# Antibody Fv design review: FHA domain-containing protein

The target was an FHA domain-containing protein from Comamonadaceae.

Target sequence: MDYEKTMLFKPGMALPKIANSRPAPLTPAAPLQADVKVLSGAAAGRQVSLVKVVTTIGKPGVAVASITKRHHGFVLAHVEGDEKPVLNGESITDVPVTLKDGDRIEVVGTTMLFIQR

Starting Fv, with each chain numbered sequentially: VH: DVQLQESGPSLVKPSQTLSLTCSVTGDSIRSRYWSWIRKFPGNRLEYMGYVYSAENKFYNPSLKSRISITRDTSKNQYYLDLNSVTTEDTATYYCANESGQYWGQGTLVTVSA VL: DIVLTQSPATLSVTPGNSVSLSCRASQSIYNQLHWYQQKSHESPRLLIKYADRLHSGIPSRFSGSGSGTDFTLSINSVETEDFGMYFCQQLFSRPYTFGGGTKLEIK

All structures and binding effects here were computed, and would need experiments to confirm them.

## 1. Heavy Tyr33→Ala/Glu98→Lys

Incorporating heavy Tyr33→Ala/Glu98→Lys was predicted to reduce affinity sharply. Heavy Tyr33 had hydrogen-bonded to the backbone of target Gly109 and Thr110, while heavy Glu98 had no steady partner. The mutant could not be placed reliably, and neither substitution could be blamed alone. The starting design remained the current lead.

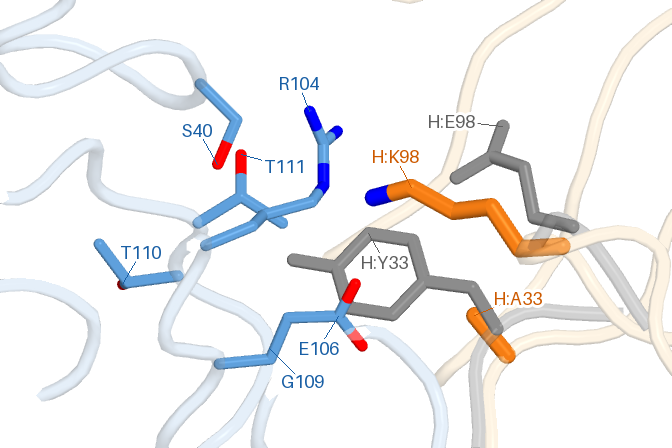
Heavy Tyr33→Ala/Glu98→Lys overlaid on the earlier pose near target Arg104, Gly109 and Thr110, with old side chains gray, new ones orange and target residues blue. The close-ups each come from a single predicted structure, whose polar contacts are dashed; the description keeps to bonds found in a majority of the models.

## 2. Heavy Arg30→Asp/Arg32→Glu

With heavy Arg30→Asp/Arg32→Glu, the complex was expected to be far less stable, and the pair was dropped. Heavy Arg30 had grazed target Glu83, and heavy Arg32 had hydrogen-bonded to the backbone of target Gly89. No dependable pose emerged, but the new carboxylates may have been repelled by target Glu83 and Glu90.

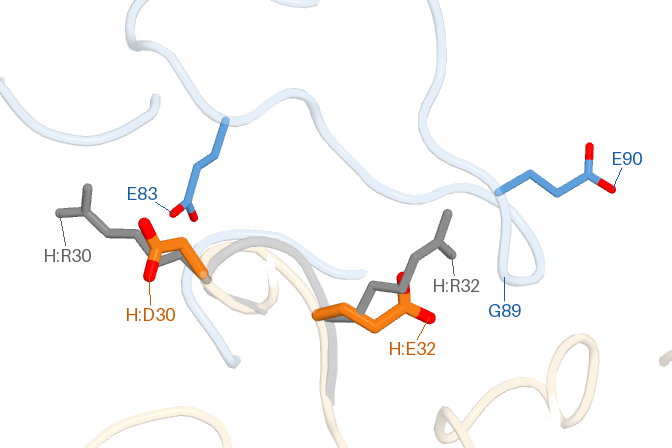
Heavy Arg30→Asp/Arg32→Glu overlaid on the earlier pose near target Glu83, Gly89 and Glu90.

## 3. Light Asn31→Ser

Light Asn31→Ser: predicted binding deteriorated versus the current lead, so asparagine stayed. Its amide had hydrogen-bonded to the backbone of target Gly102. Serine may have been too short to reach, though the mutant's pose was too uncertain to tell.

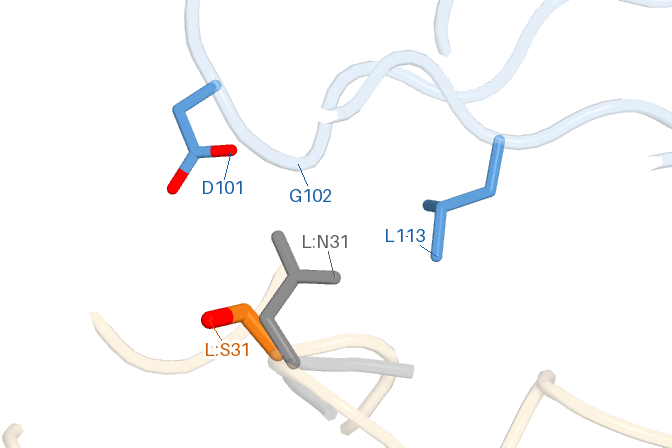
Light Asn31→Ser beside target Asp101, Gly102 and Leu113.

## 4. Light Tyr50→His

According to the prediction, the light Tyr50→His mutant bound far worse than the current lead, and it was discarded. Tyrosine had rested against target Asn88 and Arg104. The smaller, more polar imidazole perhaps covered them poorly, although no reliable pose was available.

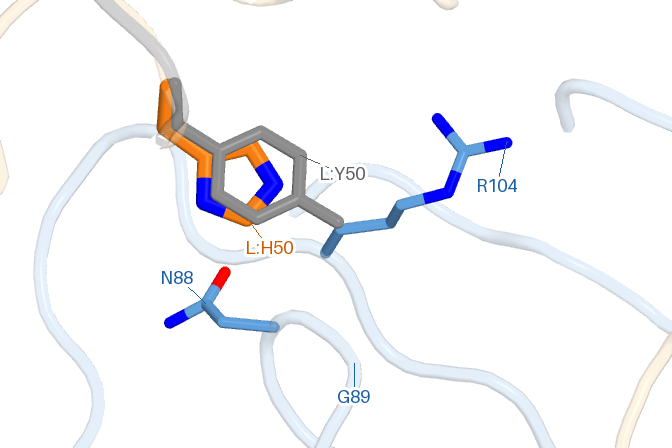
Light Tyr50→His overlaid on the earlier pose near target Asn88, Gly89 and Arg104.

## 5. Heavy Tyr33→Lys

Incorporating heavy Tyr33→Lys was predicted to boost affinity, and this mutant became the current lead. Tyrosine's hydrogen bonds to target Gly109 and Thr110 gave way to a salt bridge with target Glu106, packing against target Val86, Gly89 and Glu106, and a backbone-to-backbone bond with that glycine. Heavy Tyr50 and Asn56 also gained hydrogen bonds to target Glu106. Engaging this carboxylate plausibly outweighed the lost links from heavy Gln101 to target Glu90 and light Arg53 to target Asp103.

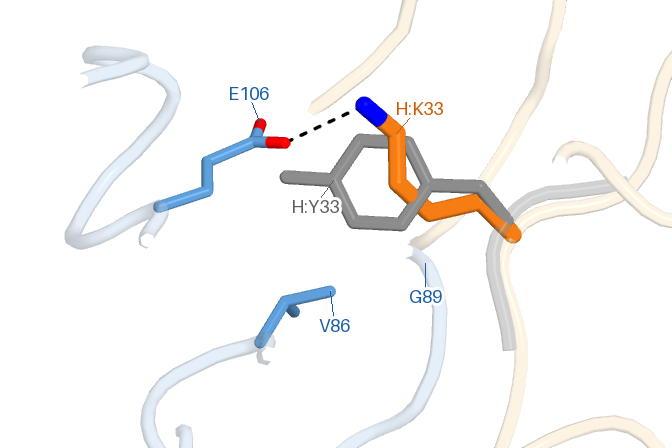
Heavy Tyr33→Lys near target Val86, Gly89 and Glu106, with the old binder overlaid on the new pose.

## 6. Light Tyr50→Phe

Once the binder acquired light Tyr50→Phe, the modelled complex was more stable, and the substitution was carried forward. Removing the hydroxyl ended a hydrogen bond to target Asn88, and the ring's packing moved from there to target Gly102. Some heavy-chain contacts also lapsed, so the contacts did not readily explain the gain.

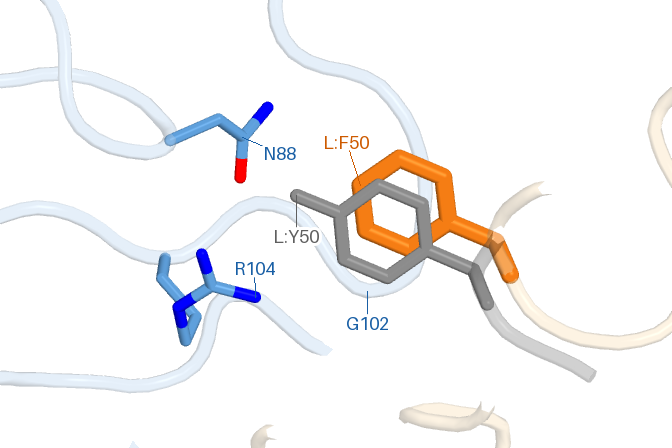
Light Tyr50→Phe beside target Asn88, Gly102 and Arg104.

## 7. Heavy Ser99→Asn

Heavy Ser99→Asn: computed binding held roughly steady, leaving the current lead unchanged. Serine had only brushed target Asn88 and Glu90, whereas asparagine hydrogen-bonded to target Arg104 and the backbone of target Asn88. The cost of desolvating the amide, or light Arg53's new proximity to target Lys100, may have offset those bonds.

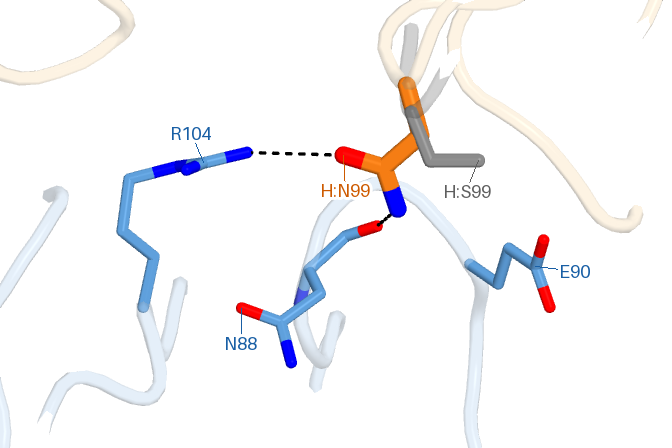
Heavy Ser99→Asn beside target Asn88, Glu90 and Arg104.

## 8. Heavy Arg32→Asn

The heavy Arg32→Asn mutant was predicted to bind far worse than the current lead and was set aside. Arginine had formed a salt bridge with target Glu90, which the shorter, neutral asparagine exchanged for a hydrogen bond to the backbone of target Ser91. Heavy Lys33 also lost target Gly89, and heavy Glu98 lost its salt bridge to target Arg104, suggesting that arginine helped seat the heavy-chain loops.

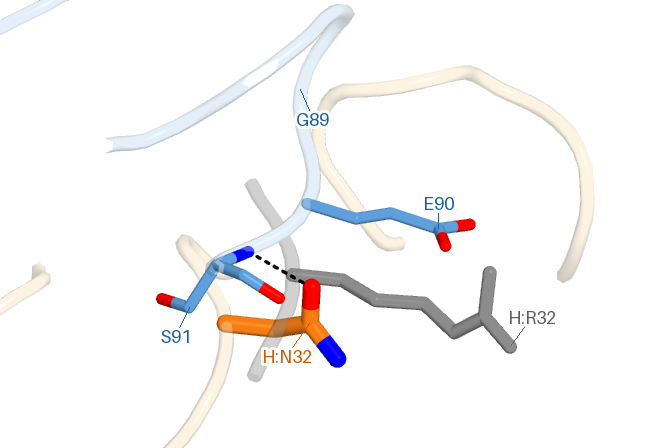
Heavy Arg32→Asn beside target Gly89, Glu90 and Ser91.

## 9. Heavy Gln101→Phe

Incorporating heavy Gln101→Phe greatly reduced predicted affinity, so glutamine was retained. Both residues merely skimmed target Glu90. Although the light chain gained contacts, heavy Ser31 and Lys33 lost their backbone bonds to target Ser91 and Gly89, respectively. The bulky ring may have disturbed CDR-H1 indirectly.

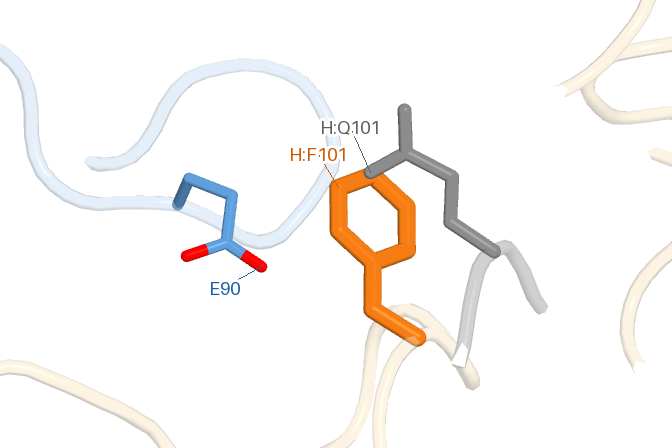
Heavy Gln101→Phe beside target Glu90.

## 10. Light Gln32→Glu

With light Gln32→Glu, the complex was expected to be less stable, and the mutant was not kept. Glutamine had hydrogen-bonded to target Arg104 and the backbone of target Gly102. Glutamate made a salt bridge with the arginine but lost the backbone bond. A carboxylate cannot donate a hydrogen bond to a carbonyl, and the added charge apparently did not compensate.

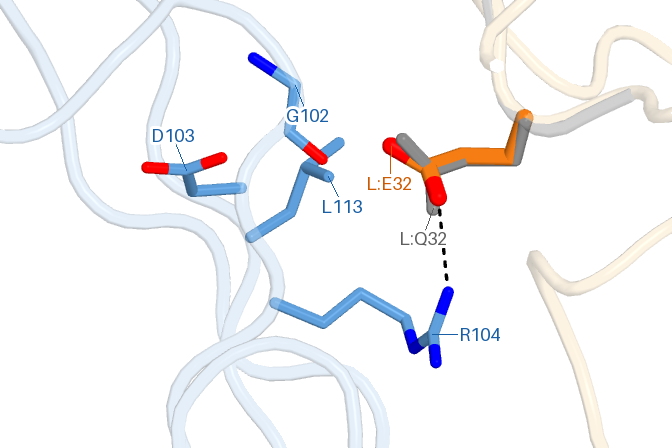
Light Gln32→Glu beside target Gly102, Arg104 and Leu113.

## 11. Heavy Ser99→Asn/light Arg94→Glu

Heavy Ser99→Asn/light Arg94→Glu: predicted binding improved over the current lead, and both substitutions were carried forward. Light Arg94 had grazed target Ser40 and Thr111, whereas glutamate settled against that serine. Heavy position 99 stayed marginal. The pose shifted, with heavy Lys33 reaching target Ser40 and heavy Arg32 trading its salt bridge with target Glu90 for a hydrogen bond to the backbone of target Gly89. Because heavy Ser99→Asn alone had been neutral, the light-chain charge reversal probably drove the gain.

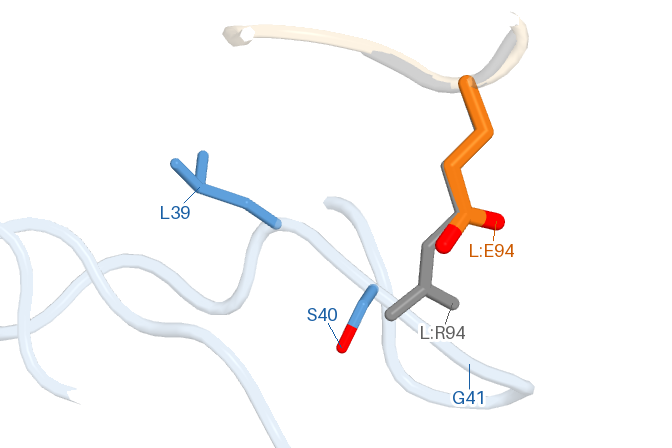
Light Arg94→Glu near target Leu39, Ser40 and Gly41, with the old binder overlaid on the new pose.

## 12. Heavy Lys33→Ala/Asn99→Ser

According to the prediction, the heavy Lys33→Ala/Asn99→Ser mutant bound about as well as the current lead, which was retained. Lysine's hydrogen bonds to target Ser40, Gly109 and Thr111 disappeared, but alanine's backbone bonded to target Glu106, and heavy position 99 remained peripheral. New bonds from heavy Asn56 to target Val108 and heavy Tyr102 to target Glu90 may have compensated. Lysine thus appeared dispensable in this setting.

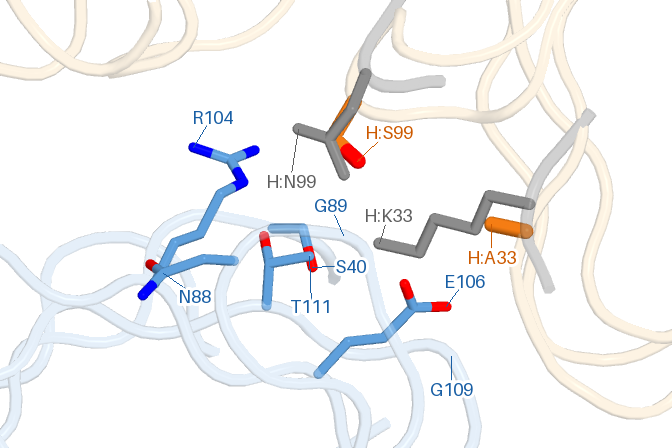
Heavy Lys33→Ala/Asn99→Ser beside target Ser40, Gly89, Glu106 and Thr111.

## 13. Heavy Tyr52→Thr

Incorporating heavy Tyr52→Thr was predicted to reduce affinity, so tyrosine stayed. It had hydrogen-bonded to target Glu83 while lying against target Val108 and Gly109, and threonine kept only the glycine contact. Heavy Ser53 picked up target Glu83, but heavy Lys33 lost bonds to target Ser40 and Gly109. The ring's reach seemed hard to replace.

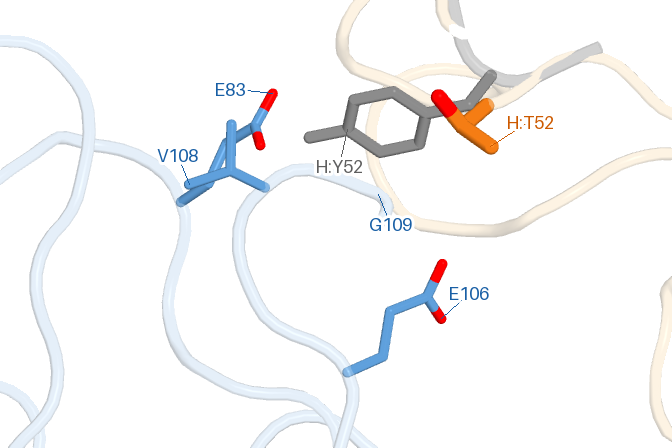
Heavy Tyr52→Thr beside target Glu83, Val108 and Gly109.

## 14. Heavy Asn99→Ala

With heavy Asn99→Ala, the modelled complex was about as stable as before, and the current lead stood. Asparagine had only brushed target Asn88, Gly89 and Arg104, so there was probably little to lose. Alanine still grazed the glycine, and gains elsewhere, including heavy Arg32's restored salt bridge to target Glu90, brought no clear benefit.

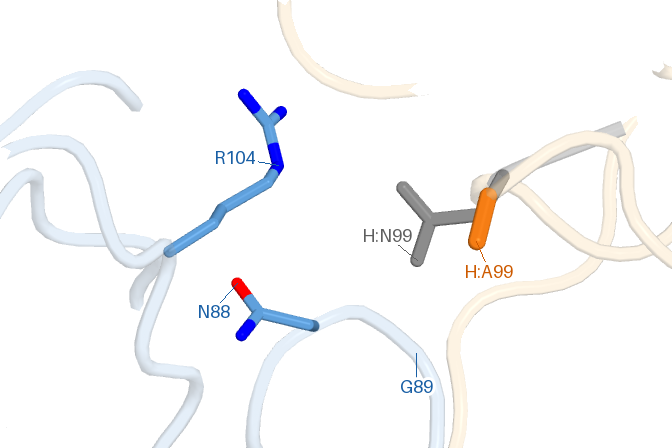
Heavy Asn99→Ala beside target Asn88, Gly89 and Arg104.

## 15. Heavy Lys33→Ala/light Asn31→Ser

Heavy Lys33→Ala/light Asn31→Ser: computed binding deteriorated steeply versus the current lead, and the pair was rejected. Lysine had bonded to target Ser40, Gly109 and Thr111, and asparagine to target Gly102. The mutant had no trustworthy pose. Earlier results cast more suspicion on the serine, but the two effects were not separated here.

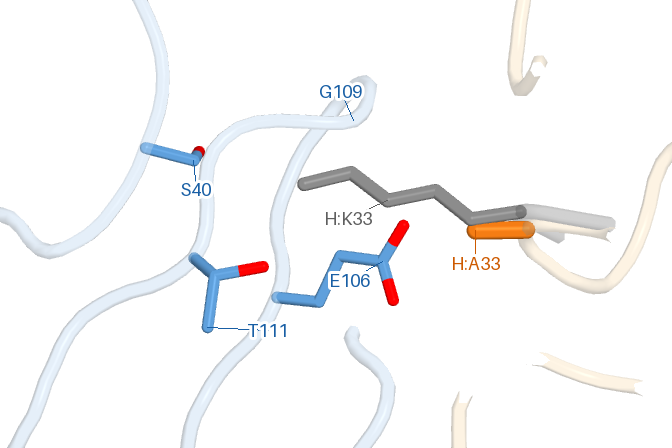
Heavy Lys33→Ala overlaid on the earlier pose near target Ser40, Glu106, Gly109 and Thr111.

## 16. Heavy Lys33→Tyr/light Phe50→Tyr

The heavy Lys33→Tyr/light Phe50→Tyr mutant was predicted to bind far worse than the current lead and was not adopted. It removed lysine's hydrogen-bonding amine and returned a hydroxyl to the ring lying against target Asn88 and Arg104. Its placement was too uncertain to reveal a cause, but the loss agreed with the earlier gains from replacing each tyrosine.

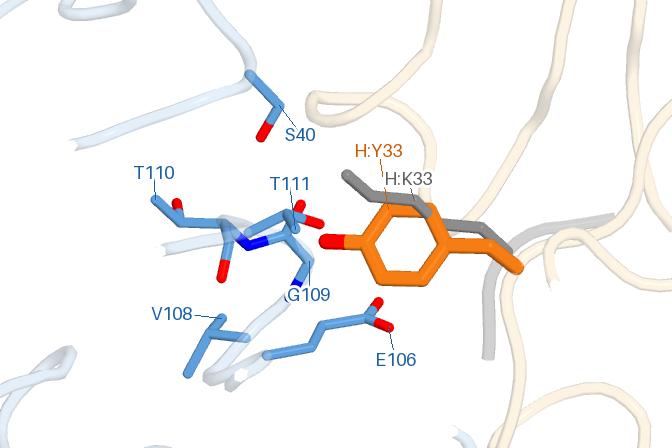
Heavy Lys33→Tyr overlaid on the earlier pose near target Ser40, Glu106, Gly109 and Thr111.

## The final design and what the predictions favored

Mutant 11 was the best overall, with far better predicted binding than the start. It carried heavy Tyr33→Lys/Ser99→Asn and light Tyr50→Phe/Arg94→Glu.

Final Fv: VH: DVQLQESGPSLVKPSQTLSLTCSVTGDSIRSRKWSWIRKFPGNRLEYMGYVYSAENKFYNPSLKSRISITRDTSKNQYYLDLNSVTTEDTATYYCANENGQYWGQGTLVTVSA VL: DIVLTQSPATLSVTPGNSVSLSCRASQSIYNQLHWYQQKSHESPRLLIKFADRLHSGIPSRFSGSGSGTDFTLSINSVETEDFGMYFCQQLFSEPYTFGGGTKLEIK

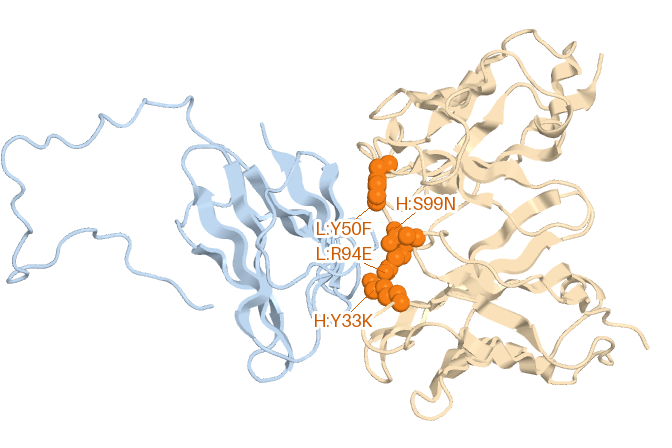
The final complex, with the target pale blue, the binder pale orange and side chains that differ from the start as orange spheres.

On the light chain, the predictions favored neutral amides at positions 31 and 32 for bonding to the backbone of target Gly102, phenylalanine at 50 against target Asn88 and Arg104, and probably glutamate over arginine at 94. Light Tyr30 and Phe92 covered the hydrophobic patch around target Leu113, light Arg53 paired with target Asp103, and light Leu91 and Tyr96 bonded to target Arg104, though none of these was varied.

On the heavy chain, they favored arginine at 32 near target Gly89 and Glu90, and tyrosine at 52 spanning target Glu83 and Val108. Lysine outperformed tyrosine at heavy 33, near target Glu106, although alanine was tolerated in one combination. Heavy 99 accepted serine, asparagine or alanine.

The predictions argued against paired acids at heavy 30 and 32, shorter side chains at heavy 32, heavy 52 or light 31, histidine at light 50, and phenylalanine at heavy 101. At light 32, they favored keeping the hydrogen bond to the target's backbone over gaining a salt bridge.